Designing a minibinder for flagellar FliJ

The surface our binder covers on the flagellar FliJ protein from Magnetococcus is made of helices and the loop between them. It offers hydrophobic side chains in and just after the loop, with charged and polar residues around them. The binder is a small helical protein of 72 residues. All the structures and binding effects we will see are computed, not measured.

Here is the target: MAVNRFSRLVELRRLREEAQGGEYAKVLADLNALQQQVVDLDQETEQARVDALEMVGNAASILSGEMLTGFFEGQKIRRKRLLTQISRTKPVVEAAKQRWLEARKGLRQAEILEEKTSQQLQKEALKVENRMLDMAGVVRHIRQRDKENML

And here is the starting design: MSKLSKELIELADQIDELMEKLGIDSKSVKRFLKQIRESAKDDDDDDDDVKLEKKSKIKAAKALLKKLEAMQ

Here is the predicted structure of the unmutated complex.
Amino acid sequence: MAVNRFSRLVELRRLREEAQGGEYAKVLADLNALQQQVVDLDQETEQARVDALEMVGNAASILSGEMLTGFFEGQKIRRKRLLTQISRTKPVVEAAKQRWLEARKGLRQAEILEEKTSQQLQKEALKVENRMLDMAGVVRHIRQRDKENML
Amino acid sequence: MSKLSKELIELADQIDELMEKLGIDSKSVKRFLKQIRESAKDDDDDDDDVKLEKKSKIKAAKALLKKLEAMQ
Repeated sequence: MAVNRFSRLVELRRLREEAQGGEYAKVLADLNALQQQVVDLDQETEQARVDALEMVGNAASILSGEMLTGFFEGQKIRRKRLLTQISRTKPVVEAAKQRWLEARKGLRQAEILEEKTSQQLQKEALKVENRMLDMAGVVRHIRQRDKENML
Repeated sequence: MSKLSKELIELADQIDELMEKLGIDSKSVKRFLKQIRESAKDDDDDDDDVKLEKKSKIKAAKALLKKLEAMQ
């Protein structure tokens, strides 16, 4: 069977498509994790506000001032850092998606070329086979004729 | 470990100890101490935002510790 010149191209582009798909999945998971961290942080902050309003005892209420201010400022700083990370991650996710889509397009184009070439090679192989079958029939006919003419 | 991270952990430990000795159980203090210990894990003191957060938490922790010591 003749070697299809596009089979190596398909294999290389399949490997690239798989690599780009993996990269996209990874950065998308990173973005989703960051977004979940904001949700979790906001839930923690709200629960902390509820807890701070509860009566815990005179000693606990006395302790609330600078400690609570420090805690909520810390939550604000952490939230800002997460939002900055999300903002920086979104274009990375979009770029990875576009690279993956381009790799898929390139793979599909190579697959089309491989399929067309495979059909052409099979068509040429069939032509060669038919020529061999025709020649075998001629040889068999000559041999049968030679047998019939023997004394 | 950085110097600021070590100070944060020492302050958190002292606050924990005094809360136990005084029999004070406060969710707000526990959340604050958890935040302090999480901040102490960030060893990148070259980052100005990290350094500022740690110093702010040290100040708040020292104020809390001073109040607890006054209650003894």

Each design makes one edit to the current lead, which at first is this starting sequence. Edits always name binder residues.

If L68M is tested, it should come out level with the current lead. In the binder's third helix, leucine rests against target L63, while the more flexible methionine only grazes it. Close packing here seems dispensable, and the lead stays.

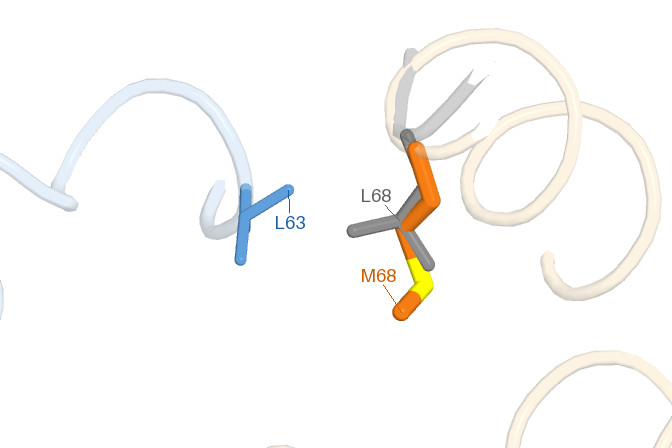
L68M beside target L63, with the old side chain gray, the new one orange and target residues blue, as in all the close-ups. Only one of the repeated predictions is pictured each time, with dashes for its possible hydrogen bonds; a bond that most other predictions lack is treated as absent in the text.

Predicted binding, given V29Y, stays level. This valine in the second helix just reaches target M67. Tyrosine lies against target A60, L63 and M67 and hydrogen-bonds to the backbone of that alanine. Further contacts appear, including a salt bridge from binder D47 to target R81, yet the extra contact brings no advantage, and valine stays.

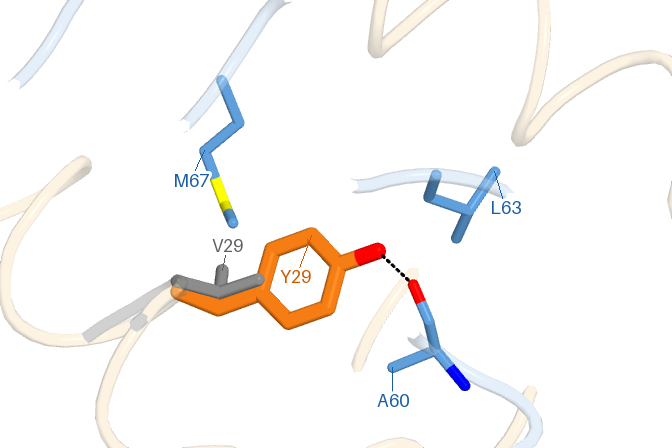
V29Y with target A60, L63 and M67.

Following I24V, the modelled complex is about equally stable. The loop isoleucine only brushes target L63, and the smaller valine has no lasting contact. There was probably little to lose.

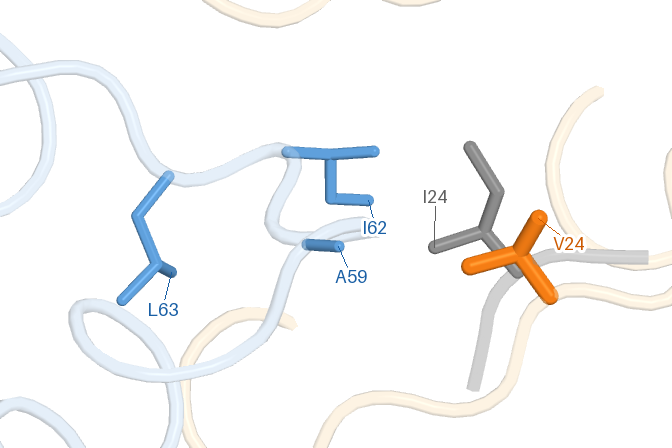
I24V near target A59, I62 and L63.

With A60E, the design should come out far behind the current lead. Binder A60, in the third helix, lightly touches target E66 and G70. With glutamate, the binder cannot be placed reliably, so there are no new contacts to read. A plausible explanation is that a longer, negative side chain is crowded here and repelled by target E66.

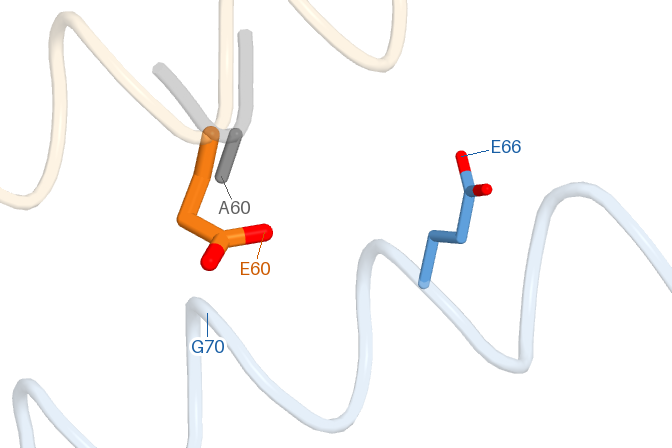
A60E with target E66 and G70.

Predicted binding, given K67L, drops sharply. Binder K67, further along that helix, leans on target L63, and the leucine variant has no trustworthy docked position. Leucine might seem a natural partner for another leucine, but lysine offers a flexible hydrocarbon stem with a tip that can stay in water. That combination may matter, though the contacts cannot tell us. We keep lysine.

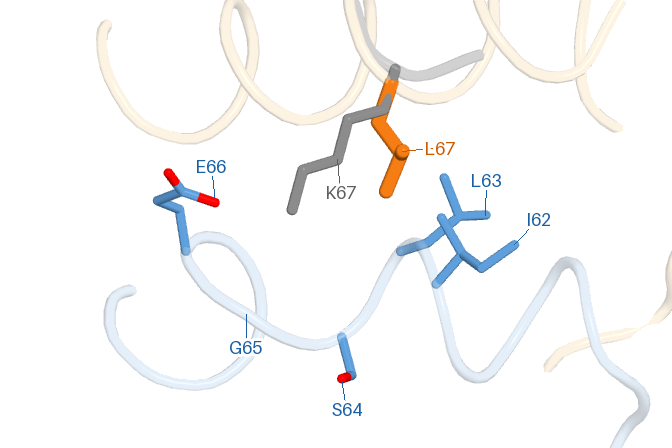
K67L laid onto the earlier design's pose, with target I62, L63, S64, G65 and E66.

Following S39A, the complex is predicted to be about as stable as before. Neither serine nor alanine at this second-helix position holds a contact with the target, which likely explains why the hydroxyl is not missed.

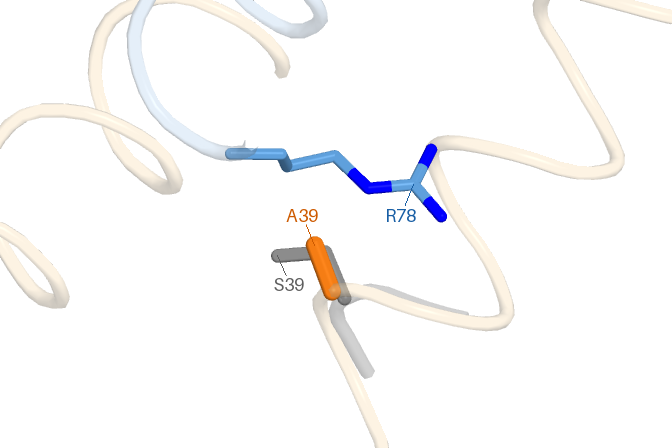
S39A near target R78.

If E38D is tested, it should finish even with the current lead. The glutamate, also in the second helix, forms a salt bridge with target R78. Aspartate keeps the charge but is a carbon shorter and hardly reaches the arginine. Apparently the bridge contributes little overall.

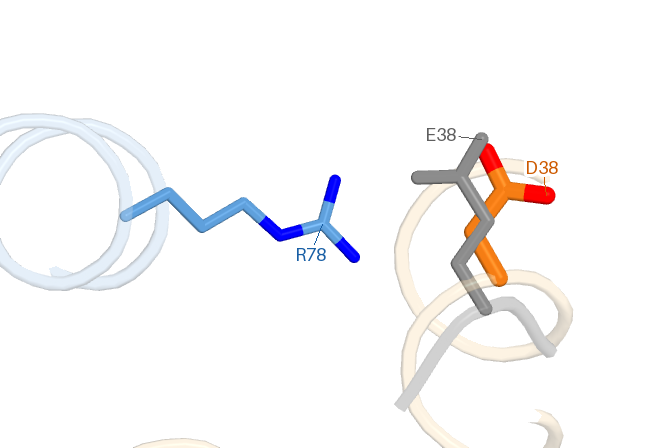
E38D with target R78.

Binding, given E53K, is expected to fall steeply. In the third helix, the glutamate sits against target I77. With lysine the binder adopts a different pose, in which this residue merely skims target Q43. Target I77 has R78, K80 and R81 for neighbours, so the likely trouble is bringing a positive charge to a positive patch. The starting design remains our lead.

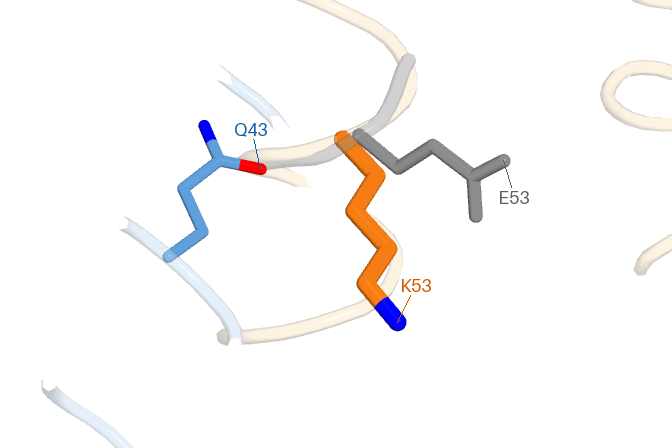
E53K with target Q43, the old binder laid onto the new pose.

Following V50Q, the computed stability of the complex is about the same. Valine, early in the third helix, grazes target R81, and the longer glutamine settles against it. Elsewhere, binder M71 gains contact with target I62 while binder L64 loses target M67, so the changes may cancel.

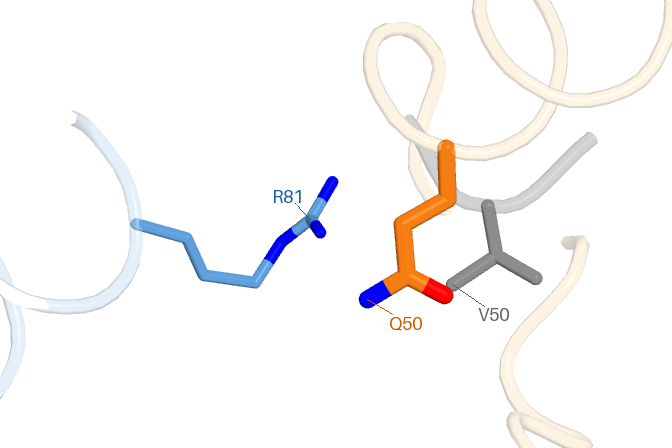
V50Q with target R81.

V50I, too, should come out level with the current lead. Isoleucine turns valine's light touch on target R81 into closer packing, this time with a nonpolar side chain, and still gains nothing.

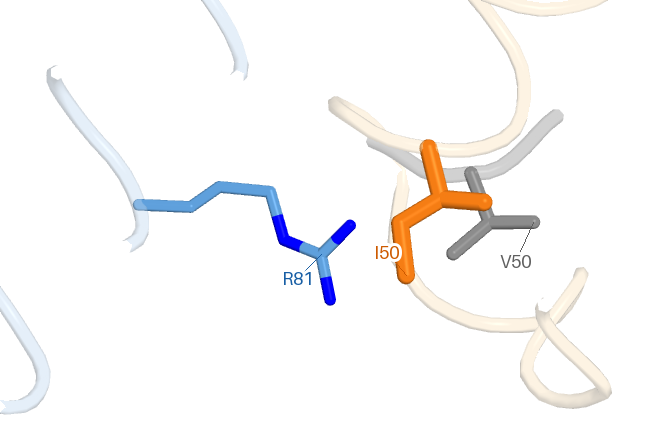
V50I with target R81.

Predicted binding, given V50A, holds steady. Alanine, like valine, only brushes target R81. Small, branched and polar residues all fare alike, suggesting that position 50 bears little load. Valine stays.

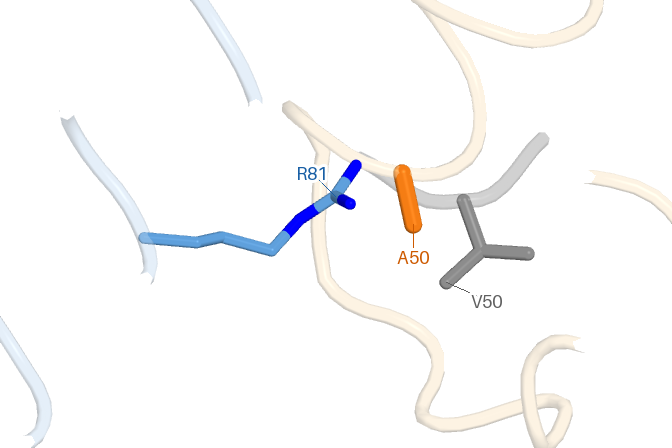
V50A with target R81.

Following D49E, the modelled complex is no more or less stable. Next door in the third helix, aspartate just reaches target R81, and glutamate extends to I77 and K80 as well, though all only faintly. Either acid seems to suit this basic patch.

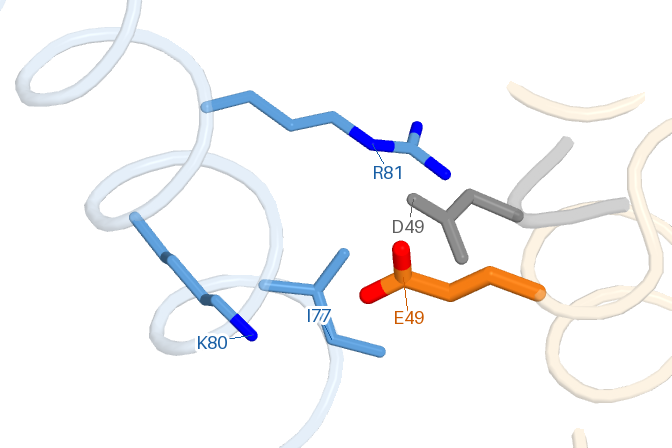
D49E with target I77, K80 and R81.

If S26M is tested, it should roughly match the current lead. The loop serine skims target A60, whereas methionine nestles against target M55 and A60, and binder M71 picks up target L63. The contacts do not explain why this added hydrophobic packing goes unrewarded.

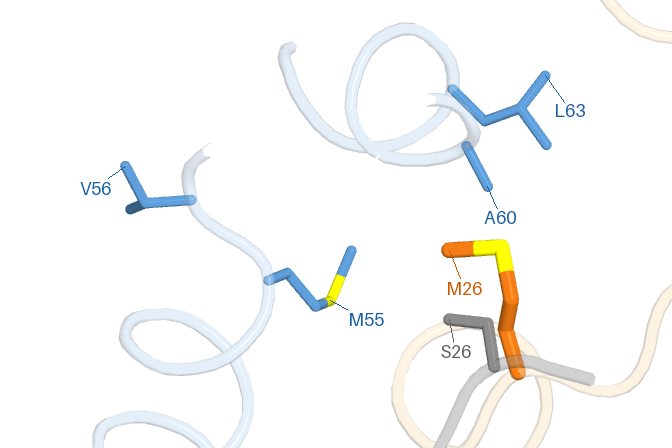
S26M with target M55, V56, A60 and L63.

Expected binding, given D25M, stays about level. In the same loop, neither aspartate nor methionine engages the target steadily, so the new hydrophobic side chain presumably has nothing to bury itself against.

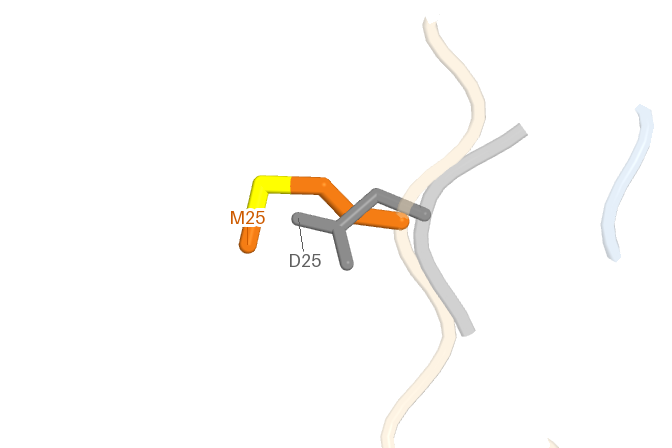
D25M, with no target residue close enough to be drawn.

Following E38I, the complex is predicted to be more stable. The salt bridge to target R78 disappears, and isoleucine hardly touches that arginine. The interface shifts elsewhere: binder M19 and V29 now lie against target I62, and binder R31 forms a salt bridge with target E44. In exchange, R31 leaves target F71, and binder Q35 loses both its hydrogen bond to the F71 backbone and its contact with target G74.

Aspartate also gave up the bridge, without benefit, so that loss alone is an unlikely explanation. Removing the charge or adding a branched hydrophobic group may let the binder seat differently. This design becomes the current lead, and we build on I38.

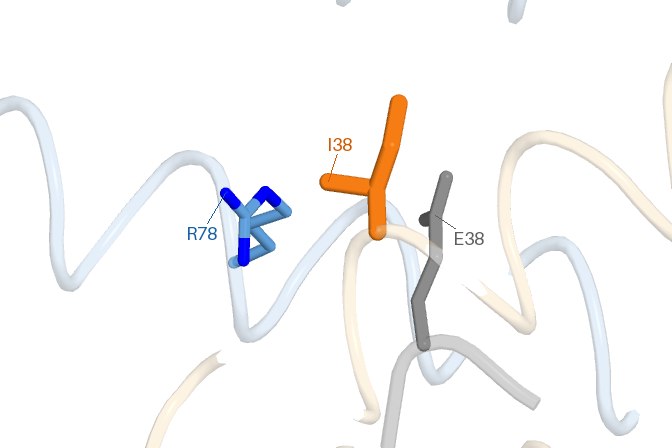
E38I with target R78.

If K57Y is tested, it should come out ahead of the current lead. In that lead, this third-helix lysine lies over target G74 and hydrogen-bonds to target Q75. Tyrosine keeps both interactions, adds packing against target F71, and hydrogen-bonds to the backbone of G74. Glycine leaves the helix surface open, which probably suits a flat ring that can meet the nearby phenylalanine while offering a hydroxyl to polar groups.

Binder S56 also gains contact with target E73, while binder R31 loses target A48, and binder Q35 loses its contact with target E44 and its hydrogen bond to Q75. The current lead now carries E38I and K57Y.

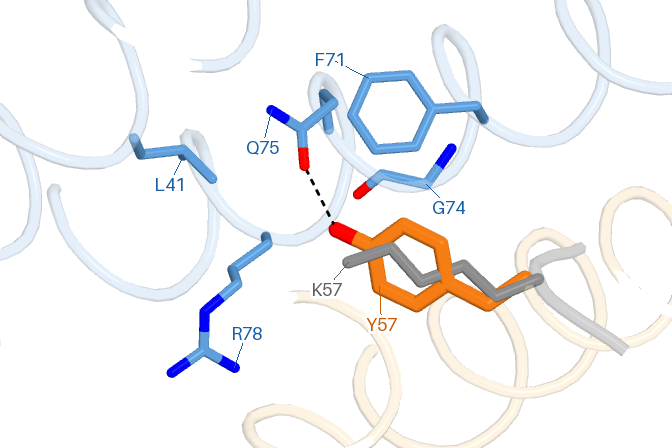
K57Y with target L41, F71, G74, Q75 and R78.

Predicted binding, given S28A, is essentially unchanged. The serine in the second helix hydrogen-bonds to target D51 and touches target L63, while alanine simply rests against D51. The hydrogen bond appears optional, perhaps because water can replace it. We keep serine.

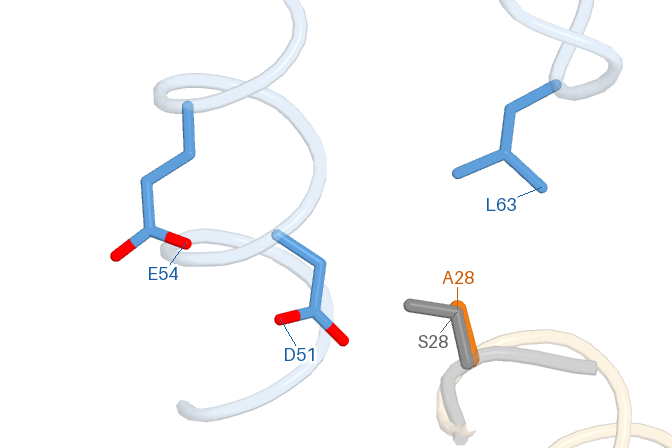
S28A with target D51, E54 and L63.

Following K66R, the modelled complex is about equally stable. The third-helix lysine has no persistent partner, whereas arginine forms a salt bridge with target E66. Meanwhile, binder L52 slips off target I77. The bridge may be worth little, or offset by that loss, and the lead is unchanged.

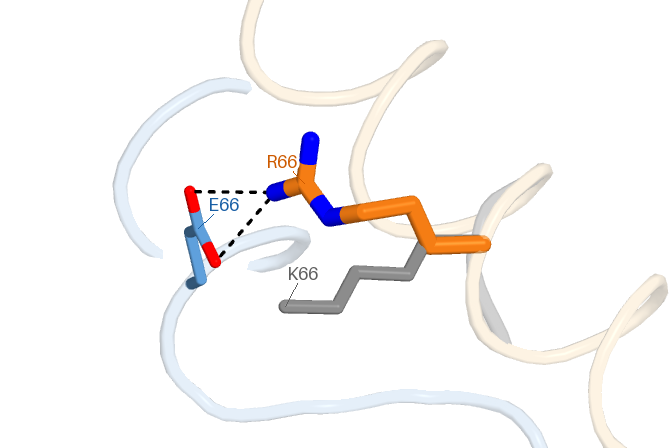
K66R with target E66.

If F32I is tested, it should come out on a par with the current lead. From the second helix, phenylalanine and isoleucine both press on target M67 and F71, suggesting that hydrophobic bulk is enough without a ring. Binder Q35 trades target Q75 for E44, binder K59 forms a salt bridge with target E73, and binder L64 loses target M67. Phenylalanine stays.

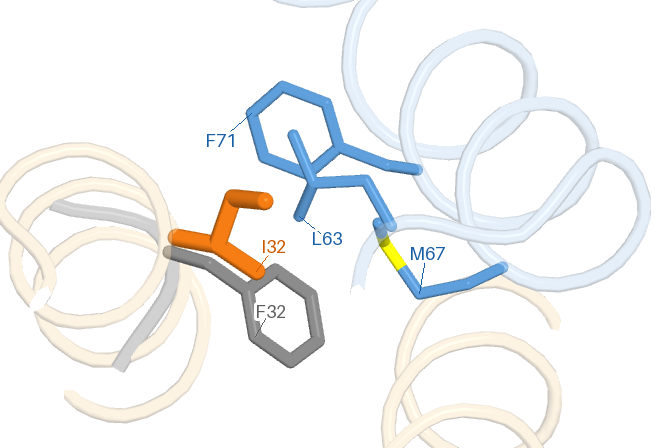
F32I with target L63, M67 and F71.

The best design overall is therefore the one carrying E38I and K57Y. It is predicted to bind far better than the start, and its interface is modelled with confidence.

Here is its sequence: MSKLSKELIELADQIDELMEKLGIDSKSVKRFLKQIRISAKDDDDDDDDVKLEKKSYIKAAKALLKKLEAMQ

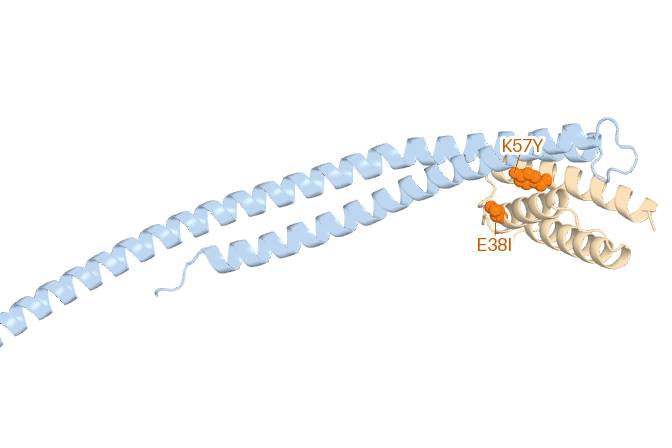
The whole final complex, with the target pale blue, the binder pale orange and the side chains that differ from the start as orange spheres.

So what does this target want? The predictions favor hydrophobic cover for target M67 and F71, with phenylalanine or isoleucine at binder position 32 and a small alanine at 60. Beside them, they favor tyrosine at 57, combining packing on target F71 and G74 with hydrogen bonds to G74 and Q75. At 38, they prefer isoleucine to either acid, apparently for indirect reasons. Binder M19, V29, L64, K67 and M71 gather around target I62.

Around that centre, the modelled charges are complementary. Binder D42, D49 and E53 form salt bridges to the patch of target R78, K80 and R81, while binder R31 pairs with target E44 and D51. Of these binder positions, only 49 and 53 were edited: 49 accepts either acid, and 53 does not tolerate a switch to lysine.

The predictions argue strongly against glutamate at 60, leucine at 67 and lysine at 53. They show no reward for extra contact at 26, 29, 50 or 66. What they favor is keeping the close fit and matching charges, and judging each new contact by what happens to the whole interface.